The target is a bacterial RNA methyltransferase.

Target sequence: MAYDKKIAEQIREVLPPTTHIEERKMFGGIAFLLDGKMSVGVLNDVLVARVAPEDAEKLLSTKGVRPMDFTGRPMKGFLYVEQEAISTKAALKKWVDRSLSYTKSLPQKKKKR

Starting minibinder sequence: SNYFVERAIKVTDKIAKKVEKNEEEEVDEKEVEKIIEKEKNEEIKRILRKILKENKSKEKLMKALQALLFILIAKQ

This is the structural model for those sequences.
């Protein structure tokens, strides 16, 4: 299985120009990391969005948004976003910016060795 | 912790690749268990065995393994 490269390219097009984003490929997907922390990704044909857990419940009311489920338990702060919810550049940018903003708010790891 | 996460990613990725290669719709549980048994970390084994037990079809297992990979990357 392969991730949708069109979605990944659309993410690259909306990334802020001055941020250091690392890309990490994995089986079936690709993750975009800000300062070493996962922020957004693509899994198969959906966006993976990392958001503040307190915001996730409101965001789940959005058509095409569902929780990332792992072993029958939802993963707090991780959402799958279907293509219908990112069908425009503006909608995708809003999702990407939300996730980057959350990732920026996370404690930074100490720089060591 | 970094070593735990990196090892978990490698084992999970290996299982996902093995499962994808199998053209049958059902999971070859014996083949996956062989990979899990070689892992020495008991918590990694417990997580992977739970996923294998809960996801009997190839499609469901692949989705669970892919989700695990994202979670593991997020923990780094």
């Amino acid at each position: 299985m392969a991730y949708d490269k069109k979605i990944a390219e659309q993410i690259r097009e909306v990334l802020p120009p001055t941020t250091h984003i690392e890309e990490r490929k994995m089986f079936g997907g690709i993750a975009f990391l800000l300062d070493g922390k996962m922020s957004v990704g693509v899994l198969n044909d959906v966006l993976v969005a990392r958001v503040a857990p307190e915001d996730a419940e409101k965001l789940l009311s959005t058509k095409g948004v569902r929780p990332m489920d792992f072993t029958g338990r939802p993963m707090k702060g991780f959402l799958y976003v279907e293509q219908e919810a990112i069908s425009t550049k503006a909608a995708l940018k809003k999702w990407v910016d939300r996730s980057l903003s959350y990732t920026k708010s996370l404690p930074q790891k100490k720089k060591k060795r | 912790s970094n070593y735990f996460v990196e090892r978990a990613i490698k084992v999970t990725d290996k299982i996902a690749k093995k499962v994808e290669k199998n053209e049958e719709e059902e999971v070859d549980e014996k083949e996956v268990e062989k990979i899990i048994e070689k892992e020495k970390n008991e918590e990694i084994k417990r997580i992977l065995r739970k996923i294998l037990k809960e996801n009997k079809s190839k499609e469901k297992l692949m989705k669970a393994l892919q989700a695990l990979l994202f979670i593991l990357i997020a923990k780094q």

Every structure and every effect on binding described here comes from computation, not from experiment.

## Variant 1: A64→V and A74→E

Together, A64→V and A74→E in binder helix 4 are predicted to reduce affinity relative to the parent sequence, meaning the best design so far. V64 closes onto target F70, which alanine only grazed. E74 trades packing on target F78 for a salt bridge to R50 and hydrogen bonds involving the backbone at M38 and K109, while binder F70 loses target I30. The new polar contacts may not repay the cost of stripping water from a carboxylate.

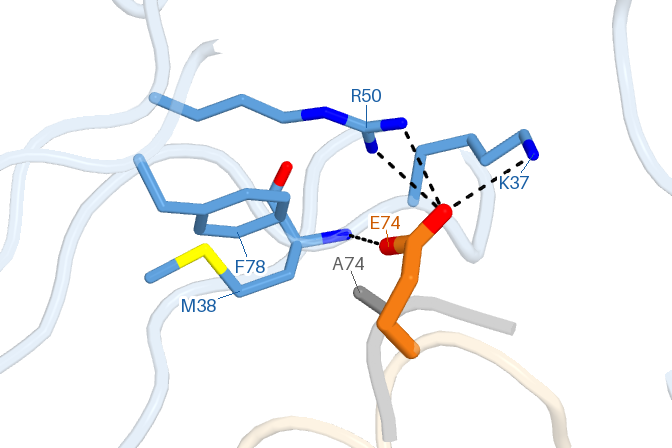
A74→E near target M38, R50 and F78, with the old side chain in gray, the new one in orange and target residues in blue. These views use one predicted model apiece and draw its polar contacts as dashes; the description keeps to bonds found in a majority of the models.

## Variant 2: L69→T and A74→V

After L69→T and A74→V, both in helix 4, predicted binding is worse than that of the parent sequence. T69 still meets target M26, and V74 adds target M38 to its F78 contact. Binder M62 gains target M1, but binder K17 leaves target F27. Both new side chains are β-branched and less suited to a helix, and threonine offers methionine less nonpolar surface, so either could be responsible.

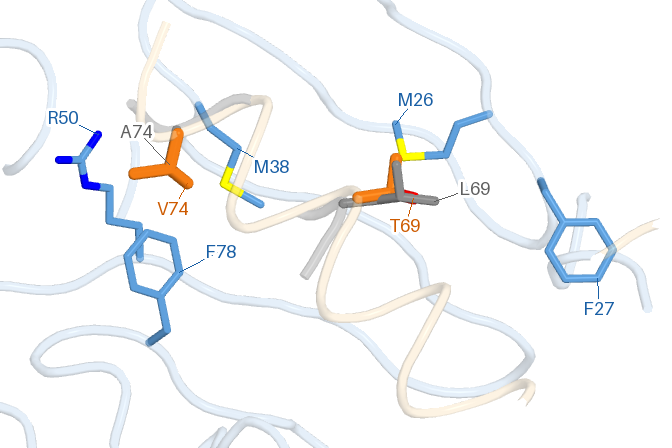
A74→V and L69→T with target M26, F27, M38, R50 and F78.

## Variant 3: I51→S and A74→M

The pairing of I51→S in helix 3 with A74→M strongly disfavors binding in the prediction. Serine all but gives up the contact that isoleucine made with target F70. M74 reaches target M38 as well as F78, and binder M62 and Q66 gain contacts too. Uncovering the target's aromatic ring is a plausible cost, as is crowding at position 74.

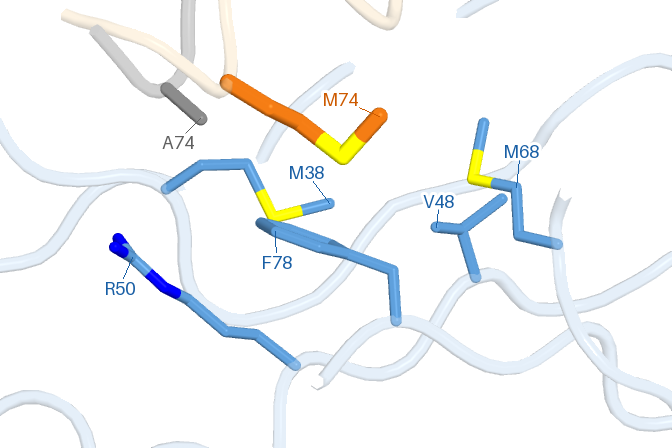
A74→M among target M38, V48, R50, M68 and F78.

## Variant 4: A67→V and Q76→S

Swapping in A67→V in helix 4 and Q76→S at the C-terminus is expected to leave a weaker binder. Position 67 shifts from target M68 to target F70. S76 loses the hydrogen bonds to target R24 and K109, and binder Q66 gains target F27 as binder K17 releases it. The loss of polar anchoring at the tail may contribute.

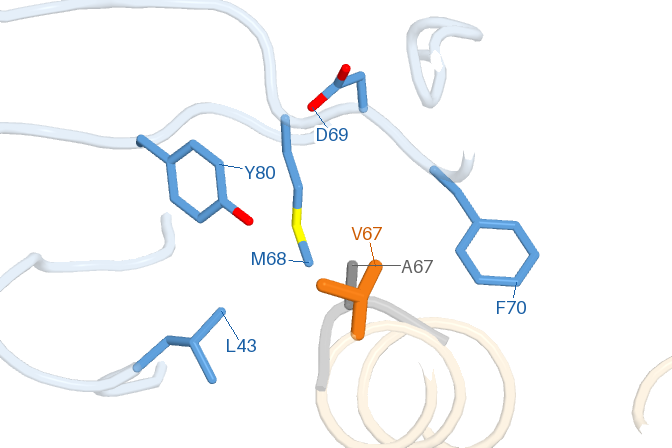
A67→V beside target L43, M68, D69, F70 and Y80.

## Variant 5: M62→I and I71→L

With M62→I and I71→L in helix 4, the prediction places the variant above the parent sequence, and both swaps are carried forward. I62 largely withdraws from target F27, which binder Q66 now contacts. L71 keeps target M75 but lets go of target F70, and binder F70 loses target I30. These contacts do not explain the gain, although leucine's greater preference for helices may help.

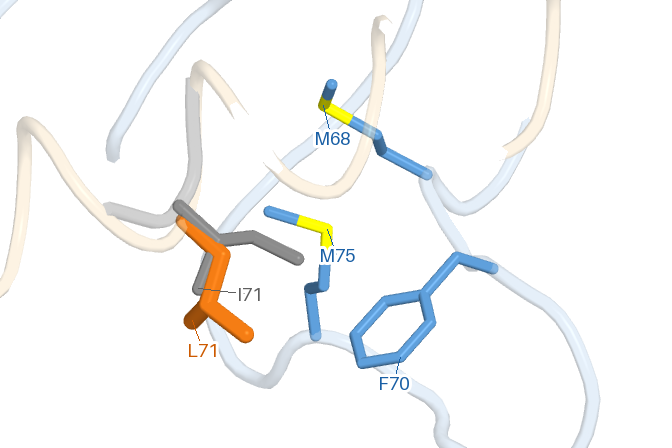
I71→L beside target M68, F70 and M75.

## Variant 6: E6→I and E20→V

Where E6→I and E20→V are made in helix 1, predicted affinity slips. Isoleucine cannot sustain the salt bridge from position 6 to target R24. The shorter V20 keeps target F27 but no longer reaches M1, while binder L69 gains target F27. Both swapped positions lose a partner, which probably outweighs that addition.

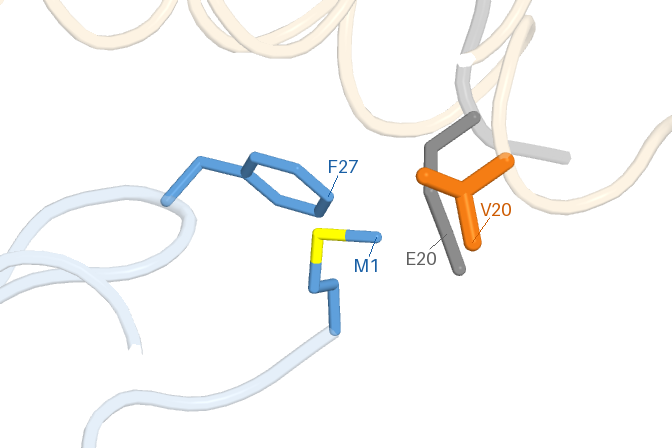
E20→V near target M1 and F27.

## Variant 7: K60→E and Q66→R

The combination of K60→E and Q66→R in helix 4 is predicted to reduce affinity sharply. Position 60 has no lasting target contact in either form. R66 retains the packing of glutamine on target F27 and L43 and extends to M1. A bulky, charged group may sit poorly among these nonpolar residues, but the charge reversal at 60 could also disturb the binder.

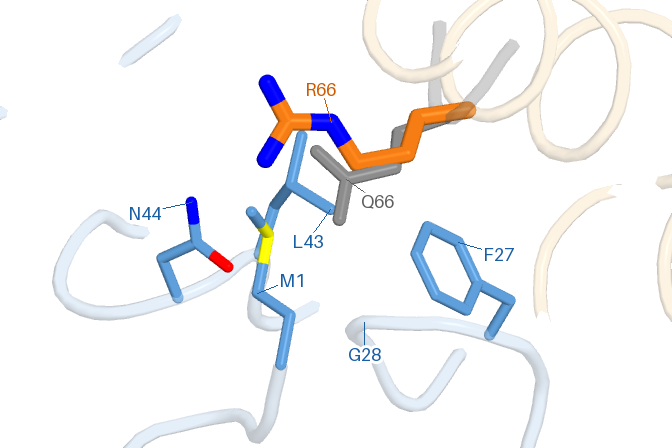
Q66→R with target M1, F27, G28, L43 and N44.

## Variant 8: E6→Q and Q66→N

Following E6→Q in helix 1 and Q66→N in helix 4, modelled binding is worse than that of the parent sequence. Neutral Q6 only brushes target R24, in place of the salt bridge. N66, one methylene shorter than glutamine, holds target L43 but loses F27, while binder F70 regains target I30. The result suggests that charge at 6, reach at 66, or both matter.

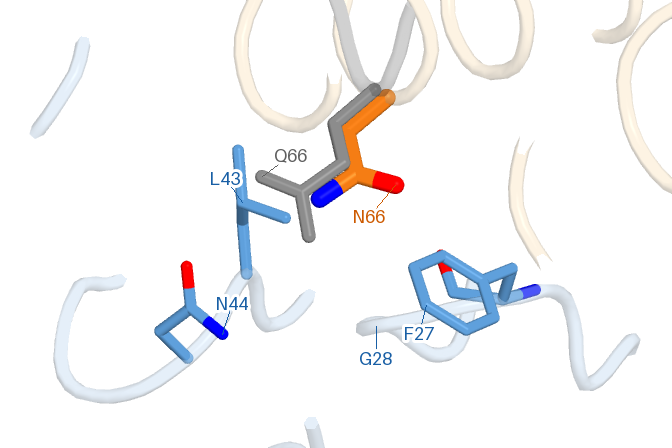
Q66→N with target F27, G28, L43 and N44.

## Variant 9: V5→I, E20→F and Q76→N

Together, V5→I and E20→F in helix 1 and Q76→N at the tail favor binding in the prediction, and this variant becomes the parent sequence. Position 5 remains off the interface. F20 meets target M1 and F27 as glutamate did, but its ring is a better chemical match for them. N76 keeps the backbone hydrogen bond to target K109 while losing R24, and binder I51 gains target T71. F20 is a likely contributor, though its effect is not isolated.

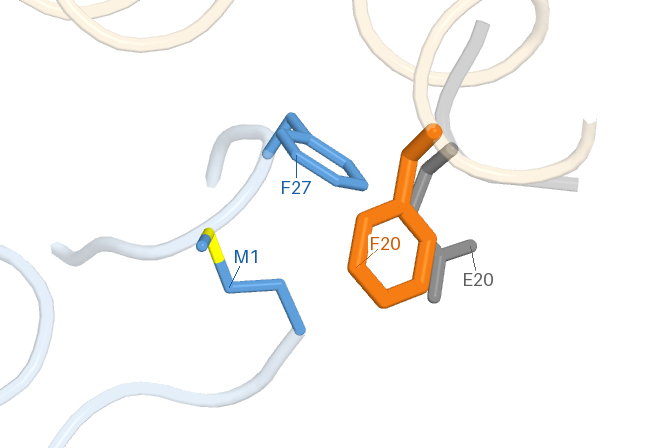
E20→F beside target M1 and F27.

## Variant 10: E6→D and D13→E

Introducing E6→D and D13→E into helix 1 is expected to weaken binding. E13 preserves the hydrogen bond to the backbone of target F27. D6, however, does not form the salt bridge to target R24 in this model, and binder I9 loses that arginine too. Although both charges are conserved, the altered lengths appear to loosen the hold on R24.

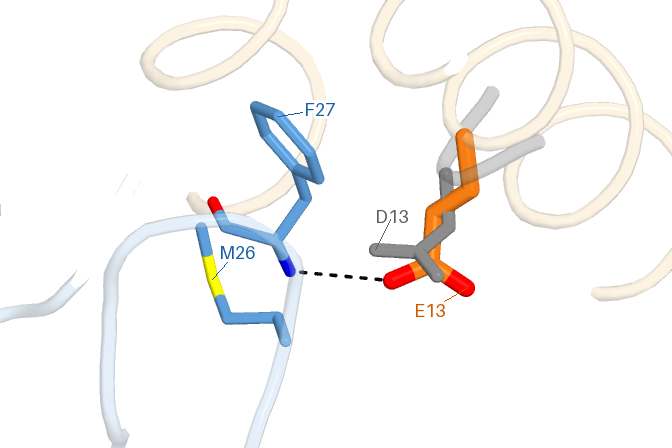
D13→E near target M26 and F27.

## Variant 11: E6→D, E54→L and F70→W

Combining E6→D in helix 1, E54→L in helix 3 and F70→W in helix 4 puts predicted binding far below that of the parent sequence. Here D6 keeps the salt bridge to target R24. Binder L54 and I51 lose target T71, and binder I73 loses target L33. W70 occupies the pocket that phenylalanine filled, lined by target M26, I30, A31, M38, G41, L43, V48 and M68, and also touches V42. The larger indole may fit too tightly and displace its neighbours.

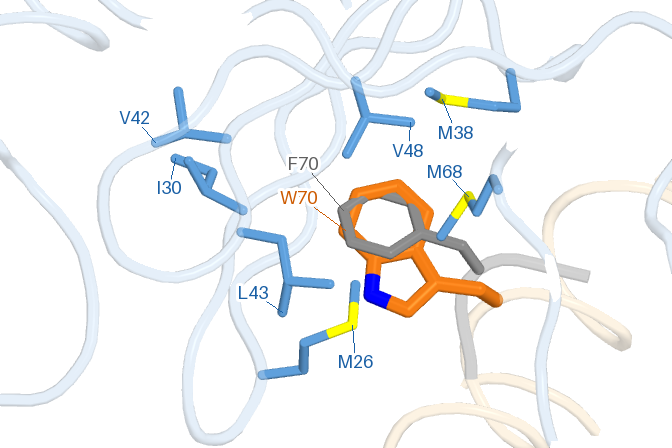
F70→W among target M26, I30, M38, V42, L43, V48 and M68.

## Variant 12: I9→A and L68→I

When I9→A is made in helix 1 and L68→I in helix 4, computed affinity falls steeply. Alanine gives up most of the packing on target R24. I68 sits more closely against target F70 than leucine did, but binder I51 loses target T71. Removing bulk at 9 and adding a β-branch at 68 might also unsettle the binder's own helices.

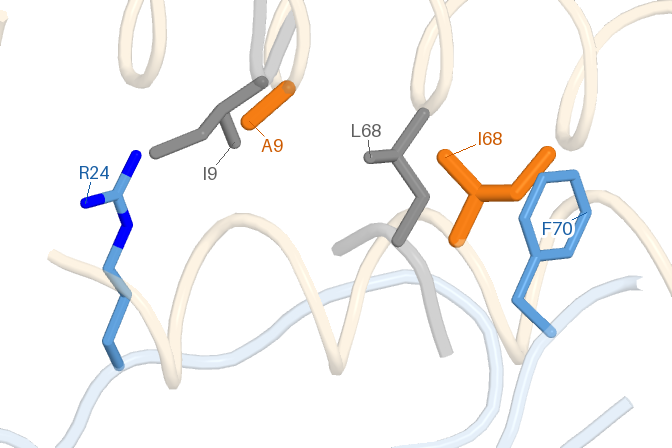
L68→I and I9→A with target F70 and R24.

## Variant 13: F20→Y and A74→R

The variant carrying F20→Y in helix 1 and A74→R in helix 4 has reduced predicted affinity. Y20 keeps target M1 and F27. R74 retains target F78 and forms a backbone hydrogen bond with R50, but brings its positive charge close to that arginine. Binder F70 loses target A31 and G41, and binder I51 loses target T71. Repulsion and bulk at 74 may be pushing the helix out of register.

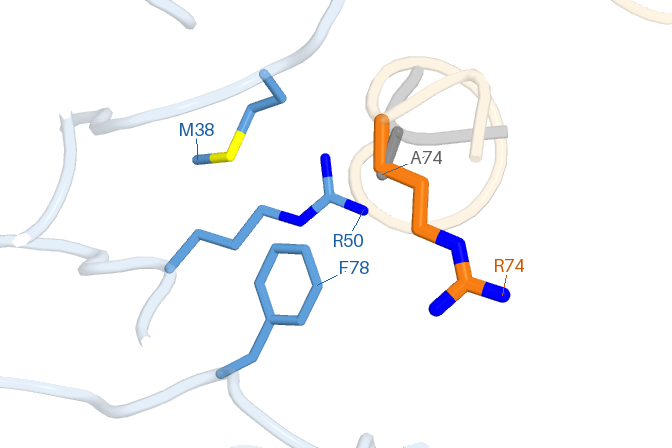
A74→R beside target M38, R50 and F78.

## Variant 14: K17→L, I51→L and A67→N

After K17→L, I51→L and A67→N, in helices 1, 3 and 4 respectively, predicted binding is roughly on par with that of the parent sequence, which is retained. L17 adds target M1 to its F27 contact, while L51 keeps target F70 but loses T71. N67 stays against target M68 and adds hydrogen bonds to Y80 and the D69 backbone. These bonds may merely replace ones made with water, or the swaps may offset one another.

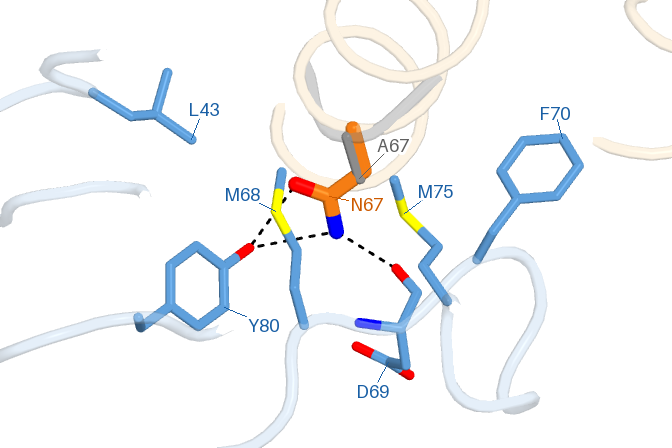
A67→N with target L43, M68, D69, F70, M75 and Y80.

## Variant 15: A16→L, K17→L and Q66→I

Making A16→L and K17→L in helix 1 along with Q66→I in helix 4 is predicted to disfavor binding strongly. L16 stays on target F27, but L17 scarcely reaches it. I66 still contacts target F27 and L43, yet cannot make the hydrogen bonds that glutamine forms here with N44 and the F27 backbone. Binder I9, F70 and L71 lose target R24, G41 and F70, respectively. Unsatisfied polar groups and crowding around the target's F27 loop are both plausible causes.

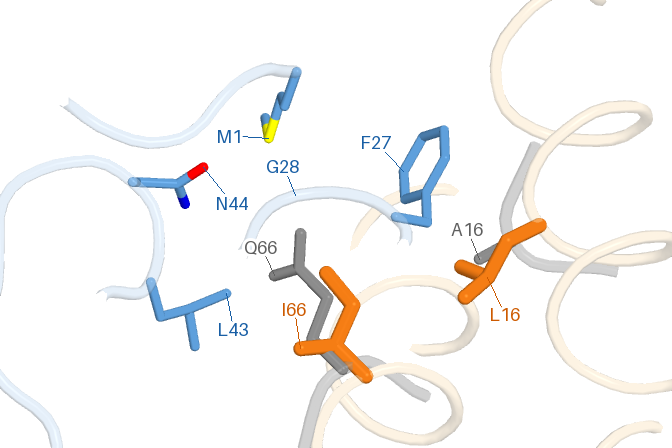
Q66→I and A16→L with target M1, F27, G28, L43 and N44.

## Variant 16: E6→D and E54→K

Swapping in E6→D in helix 1 and E54→K in helix 3 is expected to give a stronger binder, and both swaps are kept. D6 maintains the salt bridge to target R24. Binder K54 and I51 leave target T71, and binder I9 and Q66 lose packing on target R24 and F27, respectively. In exchange, binder D13 settles against target M26 and F27, and binder K63 forms a salt bridge with target D69. Because E6→D also occurs in two unfavorable variants, the gain may reflect a repositioning that depends on its partner swap.

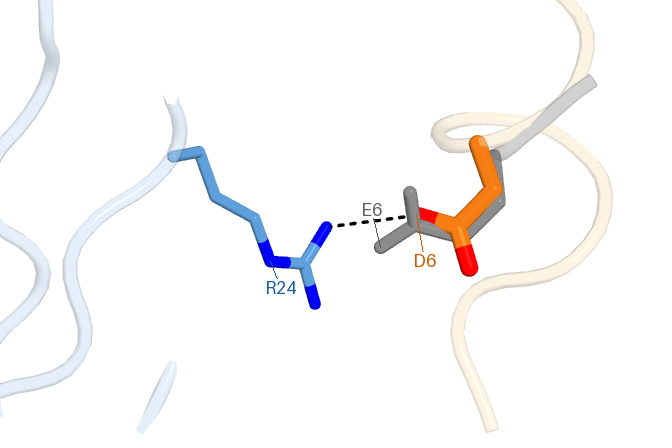
E6→D beside target R24, with the old binder laid onto the new pose.

## What the target asks of a binder

The best design is variant 16, which carries V5→I, E6→D, E20→F, E54→K, M62→I, I71→L and Q76→N. It is predicted to bind far better than the starting design, and its interface is modelled with confidence.

Final sequence: SNYFIDRAIKVTDKIAKKVFKNEEEEVDEKEVEKIIEKEKNEEIKRILRKILKKNKSKEKLIKALQALLFLLIAKN

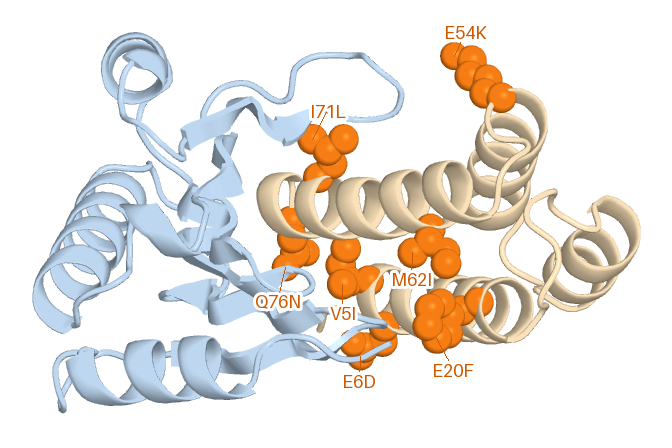
The final complex, with the target in pale blue, the binder in pale orange and side chains that differ from the start as orange spheres.

The predictions favor an interface centred on binder helix 4, with phenylalanine at 70 in the nonpolar pocket on the target's strands. Binder L69 and I73 cover neighbouring target M26, L33 and M38, while aliphatic side chains at binder 51, 67, 68 and 71 surround the target's own F70. Target F27 provides a second focus, enclosed by binder D13, A16, K17, F20 and I62, with an aromatic ring apparently welcome at 20.

Among polar contacts, the predictions favor an acidic residue at binder 6 that reaches target R24, and D13 and Q66 bonded to the backbone of target F27. The final model adds a salt bridge from binder K63 to target D69.

Every variant that enlarges binder A74, replaces Q66 or removes the charge at 6 fares worse in the predictions, as do those with tryptophan at 70, serine at 51 or alanine at 9. Since swaps always come in combination, these are patterns to avoid rather than isolated effects. Overall, the predictions favor side chains matched to their sites in size and polarity over those that simply add contacts.